Scientist: The target is a signal peptidase from Moraxellaceae.

Target sequence: MKNWTIGLACLMSCAMTHAADIAGIWRTIDDRTGFSKALVEIKKQPDGSYTGTIIKIIPRPNYAPKELCQRCPAPYTDKPILGMTVLWGLKPDPNRSNHYTGAQVLDPLSGKLYKGKAKVNADNRQLSMRGYVGISALGRSQIWVREH

Starting antibody Fv: VH: QVQLTESGPGLVAPSQSLSITCTVSGFSLDDEAYHWVRQPPGKGLEWLVVIMIGNIKQYNSALKSRLSISKDNSKSQVFLKMNSLQTDDTAMYYCARGFNMDYWGQGTTLTVSS VL: DIELTQSPATLSVTPGDSVSLSCRASQSFSDYLHWYQQKSHESPRLLIKYASTLESGIPSRFSGSGSGTDFTLSINSVETEDFGMYFCQQRNPTSFTFGGGTKLEIK

The predicted pose of the binder on its target:
Amino acid sequence: MKNWTIGLACLMSCAMTHAADIAGIWRTIDDRTGFSKALVEIKKQPDGSYTGTIIKIIPRPNYAPKELCQRCPAPYTDKPILGMTVLWGLKPDPNRSNHYTGAQVLDPLSGKLYKGKAKVNADNRQLSMRGYVGISALGRSQIWVREH
Amino acid sequence: QVQLTESGPGLVAPSQSLSITCTVSGFSLDDEAYHWVRQPPGKGLEWLVVIMIGNIKQYNSALKSRLSISKDNSKSQVFLKMNSLQTDDTAMYYCARGFNMDYWGQGTTLTVSS
Amino acid sequence: DIELTQSPATLSVTPGDSVSLSCRASQSFSDYLHWYQQKSHESPRLLIKYASTLESGIPSRFSGSGSGTDFTLSINSVETEDFGMYFCQQRNPTSFTFGGGTKLEIK
Repeated sequence: MKNWTIGLACLMSCAMTHAADIAGIWRTIDDRTGFSKALVEIKKQPDGSYTGTIIKIIPRPNYAPKELCQRCPAPYTDKPILGMTVLWGLKPDPNRSNHYTGAQVLDPLSGKLYKGKAKVNADNRQLSMRGYVGISALGRSQIWVREH
Repeated sequence: QVQLTESGPGLVAPSQSLSITCTVSGFSLDDEAYHWVRQPPGKGLEWLVVIMIGNIKQYNSALKSRLSISKDNSKSQVFLKMNSLQTDDTAMYYCARGFNMDYWGQGTTLTVSS
Repeated sequence: DIELTQSPATLSVTPGDSVSLSCRASQSFSDYLHWYQQKSHESPRLLIKYASTLESGIPSRFSGSGSGTDFTLSINSVETEDFGMYFCQQRNPTSFTFGGGTKLEIK
């Protein structure tokens, strides 16, 4: 009697999504000086938005970085900057690939809140982070470099 | 005392490739940004490229396809490579340090001629 | 890319005069505008950073002002060593751009 075995061929094509997932650890490059000031961990939230948390403060010669959010509004007033979530609500732009929009950004040195948007480069190693109030053209941009 | 010294071939034929070296004394390369800027005879300054910490590179968009920048930290050197040279690439070539270009070398002249 | 327009192209003055050099950007990118001096046969030298901050070692007769798209370099009582070329430069997130320059020359 002929037996045939249906081989369970796993040819479910795992499309390796190279969607630019910006989750990970990023080194900030200060847009005024070109020096690195912090490592920020970007995490994807259950709702598909992203947060950014300061996980390291990088000292420089002749610069003593501040440790507390002294100028910050409630509930951040006088909280440690290390471990603070300073970026939230960042989400993919549905109209432009590799773009992210809709974020709030806290500057822990000034205590000011900004709107935020970002663009990741094709190899997912550079992130252009832009913070602004009102008109985006008057804002500031930093390049963040993927640490790992 | 920061010093920047450019060196290059001086004279190159059209269509050839160029390598110009900036030698930096007094500081580690890893802590700073380094630019290349050129100035054709009797003309203004034209920014070419920067290399920053983390090997981030930004290019003059009109020239990007012909330019590359690299560095060797052990030699304290920054390199400019430029392909497909034409006579209008004749200029003084400067290296400069920092985002605000607060230190400049003396420059090196490149002449592109048959 | 930003375009920077410097005016006038040439400014002829007598030592002791006070002058202003204009730099206009095609779009605004914060105060990331810097001014450089280049004397004959010399490399450029940073004068003013961030629109208005005087670089260390630069005489106080130099000052910078402006915001948005309109920036000014002022020289109060020009001295003979001040003659030469003046360039503005602005950074945007992806590039750096120089203006065409203003020549300051003796009248």

Colleague: However plausible they look, all the structures and binding effects here are computed, not measured.

Scientist: Numbering each chain sequentially, would HC Phe99Trp, in CDR-H3, help or hurt the interaction?

Colleague: The starting design has no reliable pose, so Phe99 has no contacts to cite. The mutation is predicted to hurt. The pose stays uncertain, leaving the reason open.

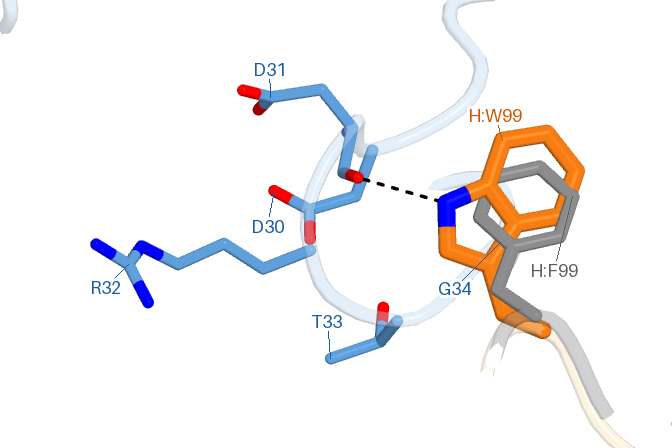
HC Phe99Trp near target Asp31, Arg32 and Thr33, with the old side chain gray, the new one orange and target residues blue. The close-ups each come from a single predicted structure, whose polar contacts are dashed; the discussion ignores those that don't recur across predictions.

Scientist: Does HC Ala33Tyr, in CDR-H1, give the target a stronger partner than the starting design?

Colleague: Ala33's contacts are equally unknown. The prediction is a weaker partner, again without a dependable pose to explain it.

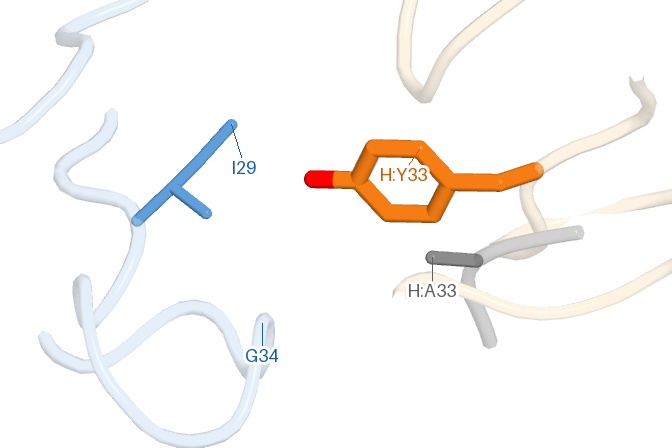
HC Ala33Tyr with target Ile29 and Gly34.

Scientist: Can I order LC Thr94Phe, in CDR-L3, without worrying about losing binding?

Colleague: Thr94 has no established contacts either. Binding is predicted to improve, making this the current lead. A pose emerges with Phe94 against target Ile29, Asp31, Gln142 and Ile143. The ring probably anchors the antibody by covering the two greasy isoleucines.

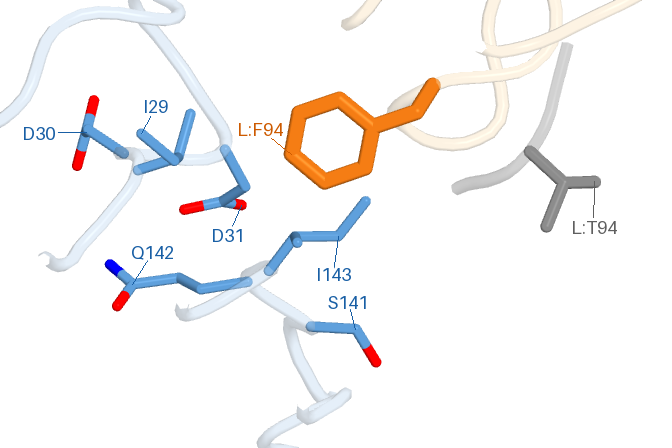
LC Thr94Phe with target Ile29, Asp31, Gln142 and Ile143, the old binder overlaid on the new pose.

Scientist: LC Tyr50, in CDR-L2, rests against target Arg32 and hydrogen-bonds to its backbone. Is the Tyr50Leu version a better binder than the current lead?

Colleague: No, it's predicted to be poorer. Leucine only grazes Arg32. It has neither a hydroxyl for the hydrogen bond nor a flat ring to lay against arginine, which likely explains the loss.

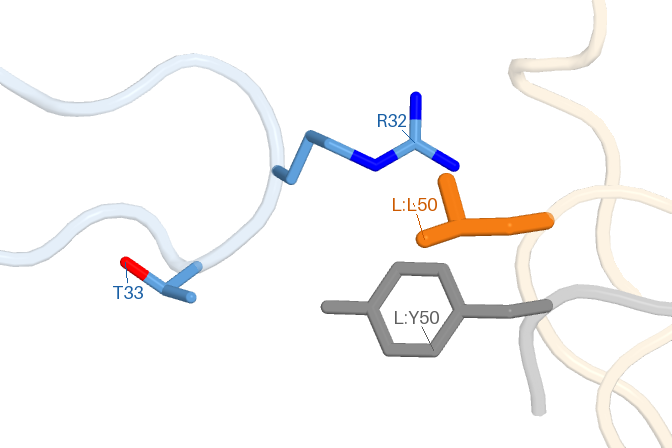
LC Tyr50Leu with target Arg32 and Thr33.

Scientist: Do HC Met52Ile, LC Asp31Glu and LC Phe94Asn together do anything to binding? Met52, in CDR-H2, has no consistent contact, LC Asp31 forms a salt bridge with target Arg32, and Phe94 covers the isoleucine patch.

Colleague: Yes, they're predicted to weaken it. HC Ile52 reaches target Ile29, but LC Asn94 holds nothing steadily, and LC Glu31 trades the salt bridge for a spot near the like-charged target Asp31. LC Arg91 also loses a backbone hydrogen bond to that aspartate. The light-chain mutations look costly, but this variant can't apportion blame.

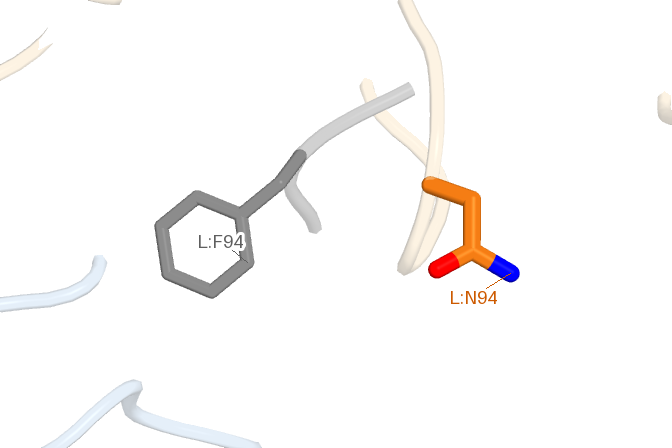
LC Phe94Asn, the old binder overlaid on the new pose, with no target residue near enough to draw.

Scientist: Would LC Asp31Glu alone, at that CDR-L1 salt bridge, help or hurt?

Colleague: Hurt, by prediction. Glu31 makes no lasting target contact, though HC Ile56 picks up target Gln126. The charge is unchanged, so the extra methylene probably carries the carboxylate out of position for target Arg32.

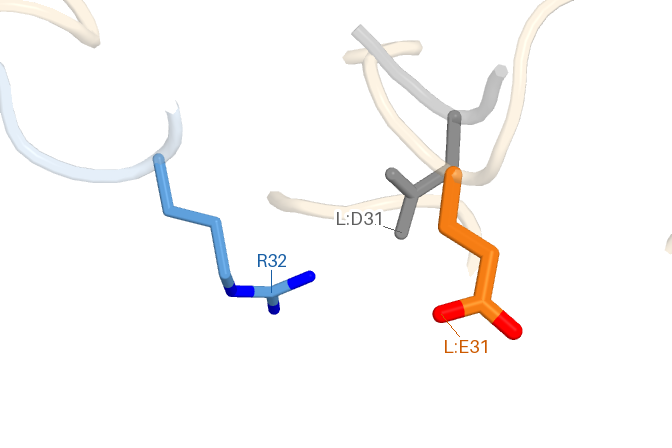
LC Asp31Glu with target Arg32.

Scientist: Do HC Leu29Ile, Gly54Tyr and Ile56Val together give the target a stronger partner? Leu29, in CDR-H1, has no stable contact. In CDR-H2, Gly54 just brushes target Val145, while Ile56 touches target Ile29, Ile143 and Val145.

Colleague: Yes, a stronger one is predicted, and all three enter the current lead. Tyr54 hydrogen-bonds to target Arg27 and lies against it, Ile29 and Ser36. Val56 keeps target Ile29 and Ile143, while HC Ile29 stays uninvolved. HC Ile53 gains target Phe35 and Ser36, and HC Glu32 loses Phe35. Filling the space beside glycine plausibly helps, but no mutation can take sole credit.

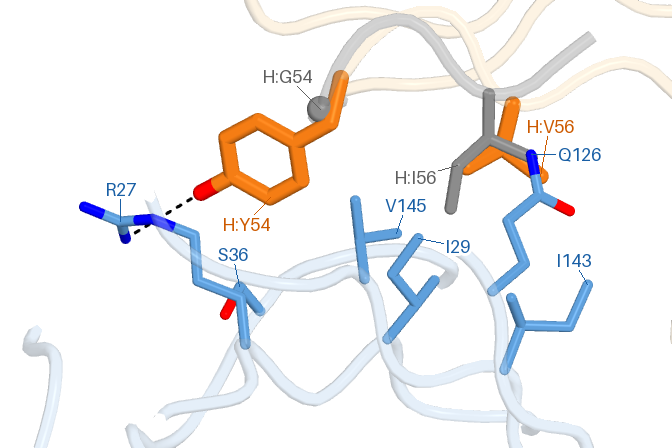
HC Ile56Val and Gly54Tyr with target Arg27, Ile29, Ser36, Ile143 and Val145.

Scientist: Can I order HC Tyr54Phe without losing binding, given that tyrosine's packing and its bond to target Arg27?

Colleague: No, predicted binding drops sharply, and the pose becomes unreliable. Only the hydroxyl is gone, so this ring may need its polar tip to sit there, but there are no trustworthy contacts to confirm that.

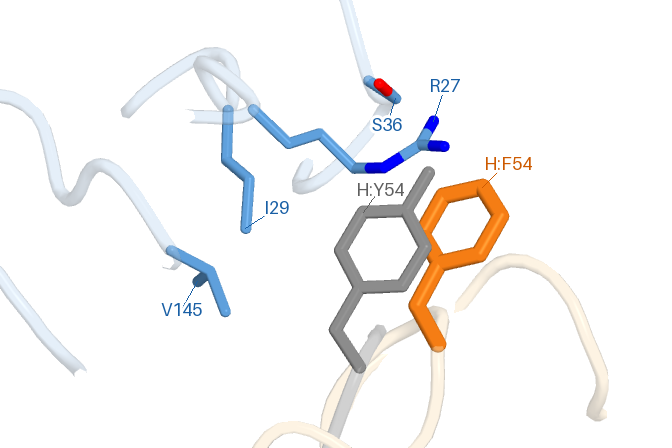
HC Tyr54Phe with target Arg27, Ile29, Ser36 and Val145.

Scientist: Is a version combining HC Tyr54Phe, HC Asn100Trp and LC Arg91His better than the current lead? Besides Tyr54's contacts, Arg91 in CDR-L3 hydrogen-bonds to the backbone of target Asp31 and Arg32. Asn100, in CDR-H3, touches nothing consistently.

Colleague: No, it's predicted to be far poorer, with no credible pose. Tyr54Phe alone already does that, so we learn only that the other two don't rescue it.

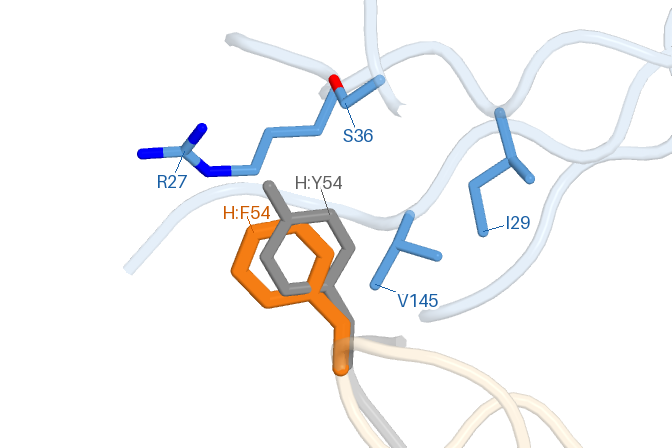
HC Tyr54Phe with target Arg27, Ile29, Ser36 and Val145, the variant overlaid on the earlier pose.

Scientist: LC Ser52, in CDR-L2, makes no regular target contact. Does Ser52Thr do anything to binding?

Colleague: Not really, it's predicted to be about neutral. Threonine doesn't engage the target either, so its added methyl probably goes unnoticed. The current lead keeps serine.

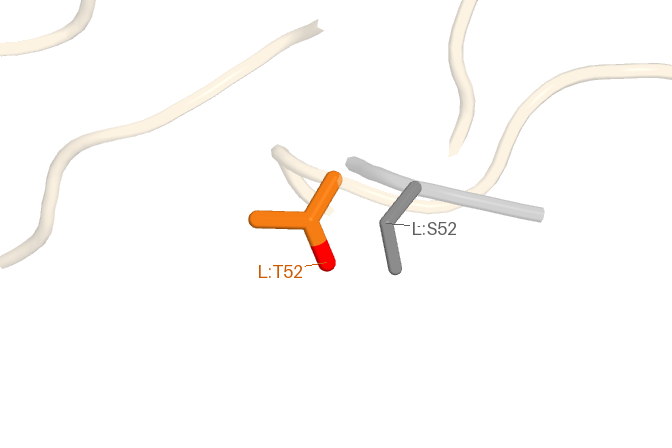
LC Ser52Thr, with no target residue close enough to show.

Scientist: LC Pro93, in CDR-L3, sits against target Asp31. Would Pro93Leu help or hurt?

Colleague: It's predicted to hurt. Leucine touches target Ser141 instead of Asp31. Proline also restricts the backbone, so replacing it may loosen the loop that presents LC Arg91 and Phe94.

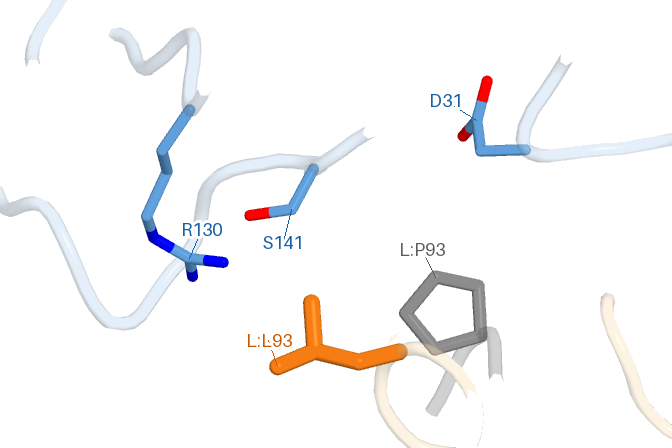
LC Pro93Leu with target Asp31, Arg130 and Ser141.

Scientist: Does HC Tyr54Leu give the target a stronger partner? It replaces the residue bonded to target Arg27 and touching Ile29 and Ser36.

Colleague: Yes, the prediction is a stronger partner, and it becomes the current lead. Leu54 nestles against target Arg27, Ile29 and Val145, while HC Glu32 regains target Phe35 and forms a salt bridge with Arg60. So the hydrogen bond is dispensable. Since phenylalanine fares badly, greasiness alone isn't enough either; leucine's smaller, branched shape probably fits this patch better than a ring.

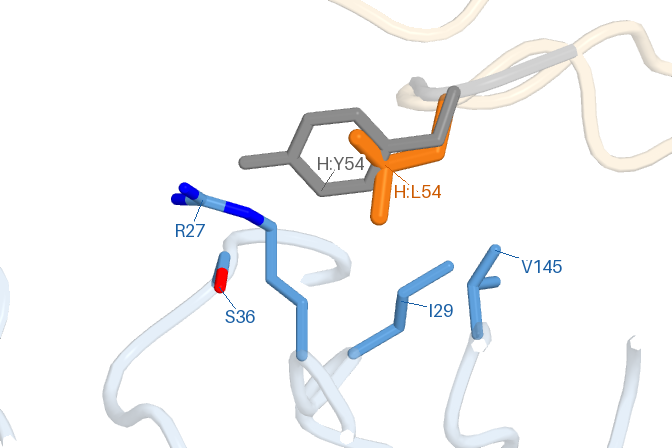
HC Tyr54Leu with target Arg27, Ile29, Ser36 and Val145.

Scientist: Can I order LC Tyr50Met without losing binding? Tyr50 still has its packing and backbone bond with target Arg32.

Colleague: No, binding is expected to drop. Methionine keeps the packing but not the bond. HC Glu32 loses its salt bridge, and LC Pro93 and Phe94 come off target Asp31. Taken with leucine's result, this suggests that nonpolar bulk can't replace tyrosine's ring and hydroxyl.

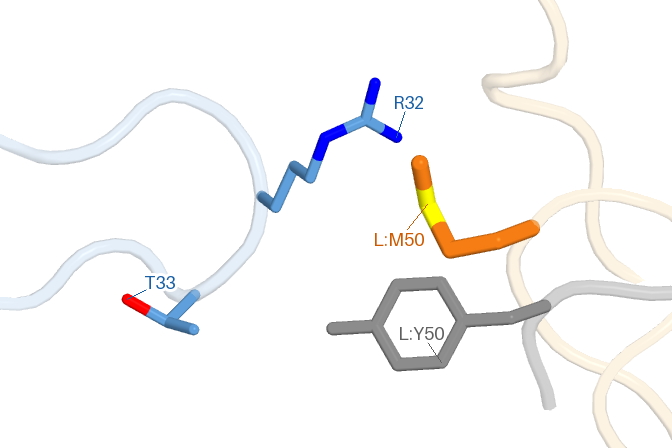
LC Tyr50Met with target Arg32 and Thr33.

Scientist: LC Arg91 bonds to the backbone of target Asp31 and Arg32. Is the Arg91Asp version a better binder?

Colleague: No, it's predicted to be much poorer. Asp91 has no sustained contact. HC Phe99 gains target Asp31, but LC Pro93 loses it, and the HC Glu32 salt bridge goes. Arginine likely donates hydrogen bonds to backbone carbonyls, which a short carboxylate can't do, and the negative charge may be unwelcome near target Asp31.

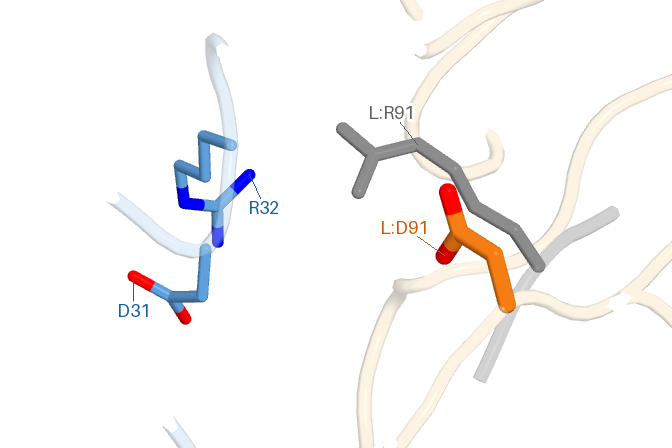
LC Arg91Asp with target Asp31 and Arg32.

Scientist: HC Ile53, in CDR-H2, packs against target Ile29, Phe35 and Ser36. Does Ile53Tyr do anything to binding?

Colleague: Yes, it greatly weakens predicted binding. Tyrosine touches target Arg27 and Ser36, giving up Ile29 and Phe35. HC Leu54 also loses target Ile29, although LC Phe94 gains it. The ring is probably too large for isoleucine's niche and disturbs its neighbor.

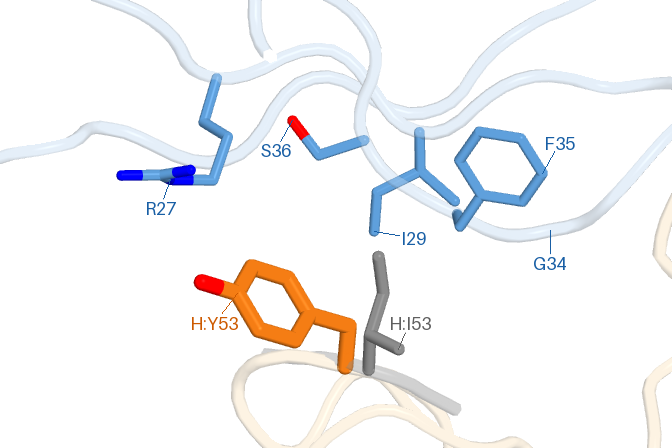
HC Ile53Tyr with target Arg27, Ile29, Phe35 and Ser36.

Scientist: HC Val56 contacts target Ile29 and Ile143. Would going back with Val56Ile help or hurt?

Colleague: It's predicted to hurt badly. Isoleucine meets target Gln126 and Val145 instead. An earlier lead had Ile56 touching both target isoleucines, but with glycine at HC 54. With leucine there, the extra carbon may no longer fit.

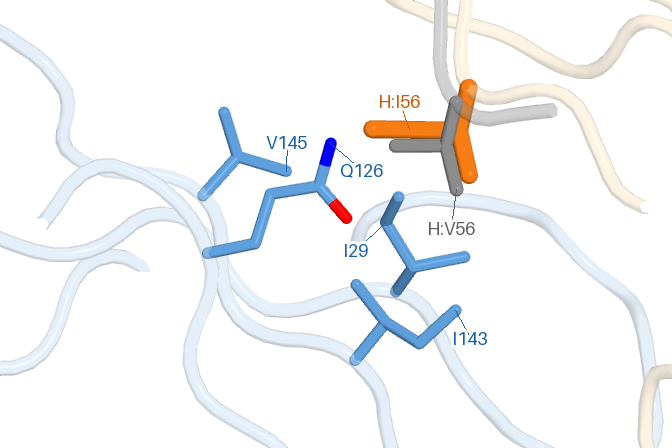
HC Val56Ile with target Ile29, Gln126, Ile143 and Val145.

Scientist: Does LC Arg91Trp, replacing the side chain bonded to the target's Asp31 and Arg32 backbone, give a stronger partner?

Colleague: No, a far weaker one is predicted. The pose shifts, putting Trp91 against target Ser141 and Ile143. HC Val56 and Lys57 reach target Gln126, but HC Leu54 loses target Ile29 and Val145, and the HC Glu32 salt bridge breaks. As with aspartate, the backbone bonds vanish, suggesting that they hold the antibody in register.

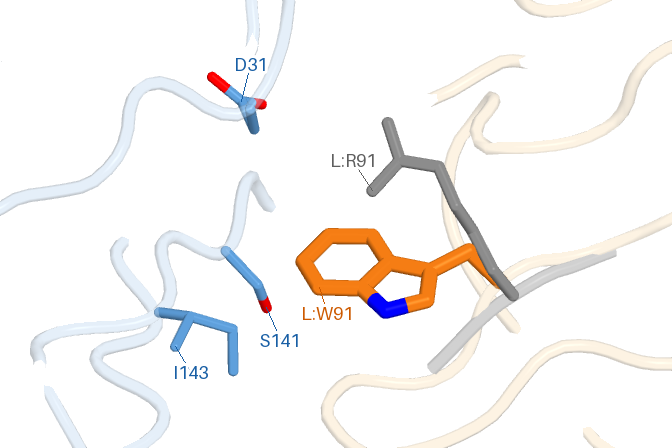
LC Arg91Trp with target Asp31, Ser141 and Ile143, the old binder overlaid on the new pose.

Scientist: Which design comes out best overall?

Colleague: The one carrying LC Thr94Phe with HC Leu29Ile, Gly54Leu and Ile56Val. Its predicted binding is far better than the start's, though the modelled interface is only moderately certain.

Final sequence: VH: QVQLTESGPGLVAPSQSLSITCTVSGFSIDDEAYHWVRQPPGKGLEWLVVIMILNVKQYNSALKSRLSISKDNSKSQVFLKMNSLQTDDTAMYYCARGFNMDYWGQGTTLTVSS VL: DIELTQSPATLSVTPGDSVSLSCRASQSFSDYLHWYQQKSHESPRLLIKYASTLESGIPSRFSGSGSGTDFTLSINSVETEDFGMYFCQQRNPFSFTFGGGTKLEIK

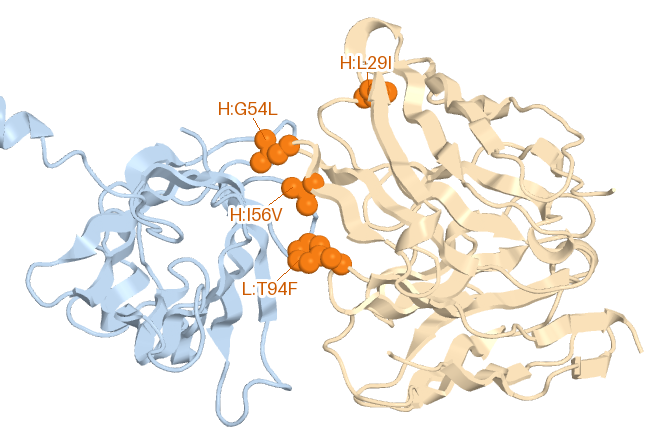
The whole final complex, target pale blue and binder pale orange, with side chains that differ from the start as orange spheres.

Scientist: What does this target want from a binder?

Colleague: The predictions favor two kinds of contact. One is close-fitting nonpolar cover for the strand surface around target Ile29, Ile143 and Val145, extending to loop residue Phe35. That means compact, branched side chains at HC Ile53, Leu54 and Val56, plus an aromatic ring at LC Phe94.

The other is a precise polar grip on the loop bearing target Asp31 and Arg32. LC Arg91 and Tyr50 bond to its backbone, the short LC Asp31 pairs with Arg32, and LC Pro93 rests against the target's aspartate. LC Tyr32 and HC Phe99 also contact that loop, and HC Glu32 pairs with target Arg60.

The predictions argue against tyrosine at HC 53, phenylalanine at HC 54, isoleucine at HC 56 alongside Leu54, lengthening LC Asp31, and swapping LC Pro93 for leucine. They also disfavor trading the backbone hydrogen bonds of LC Tyr50 or Arg91 for bulk or an opposite charge.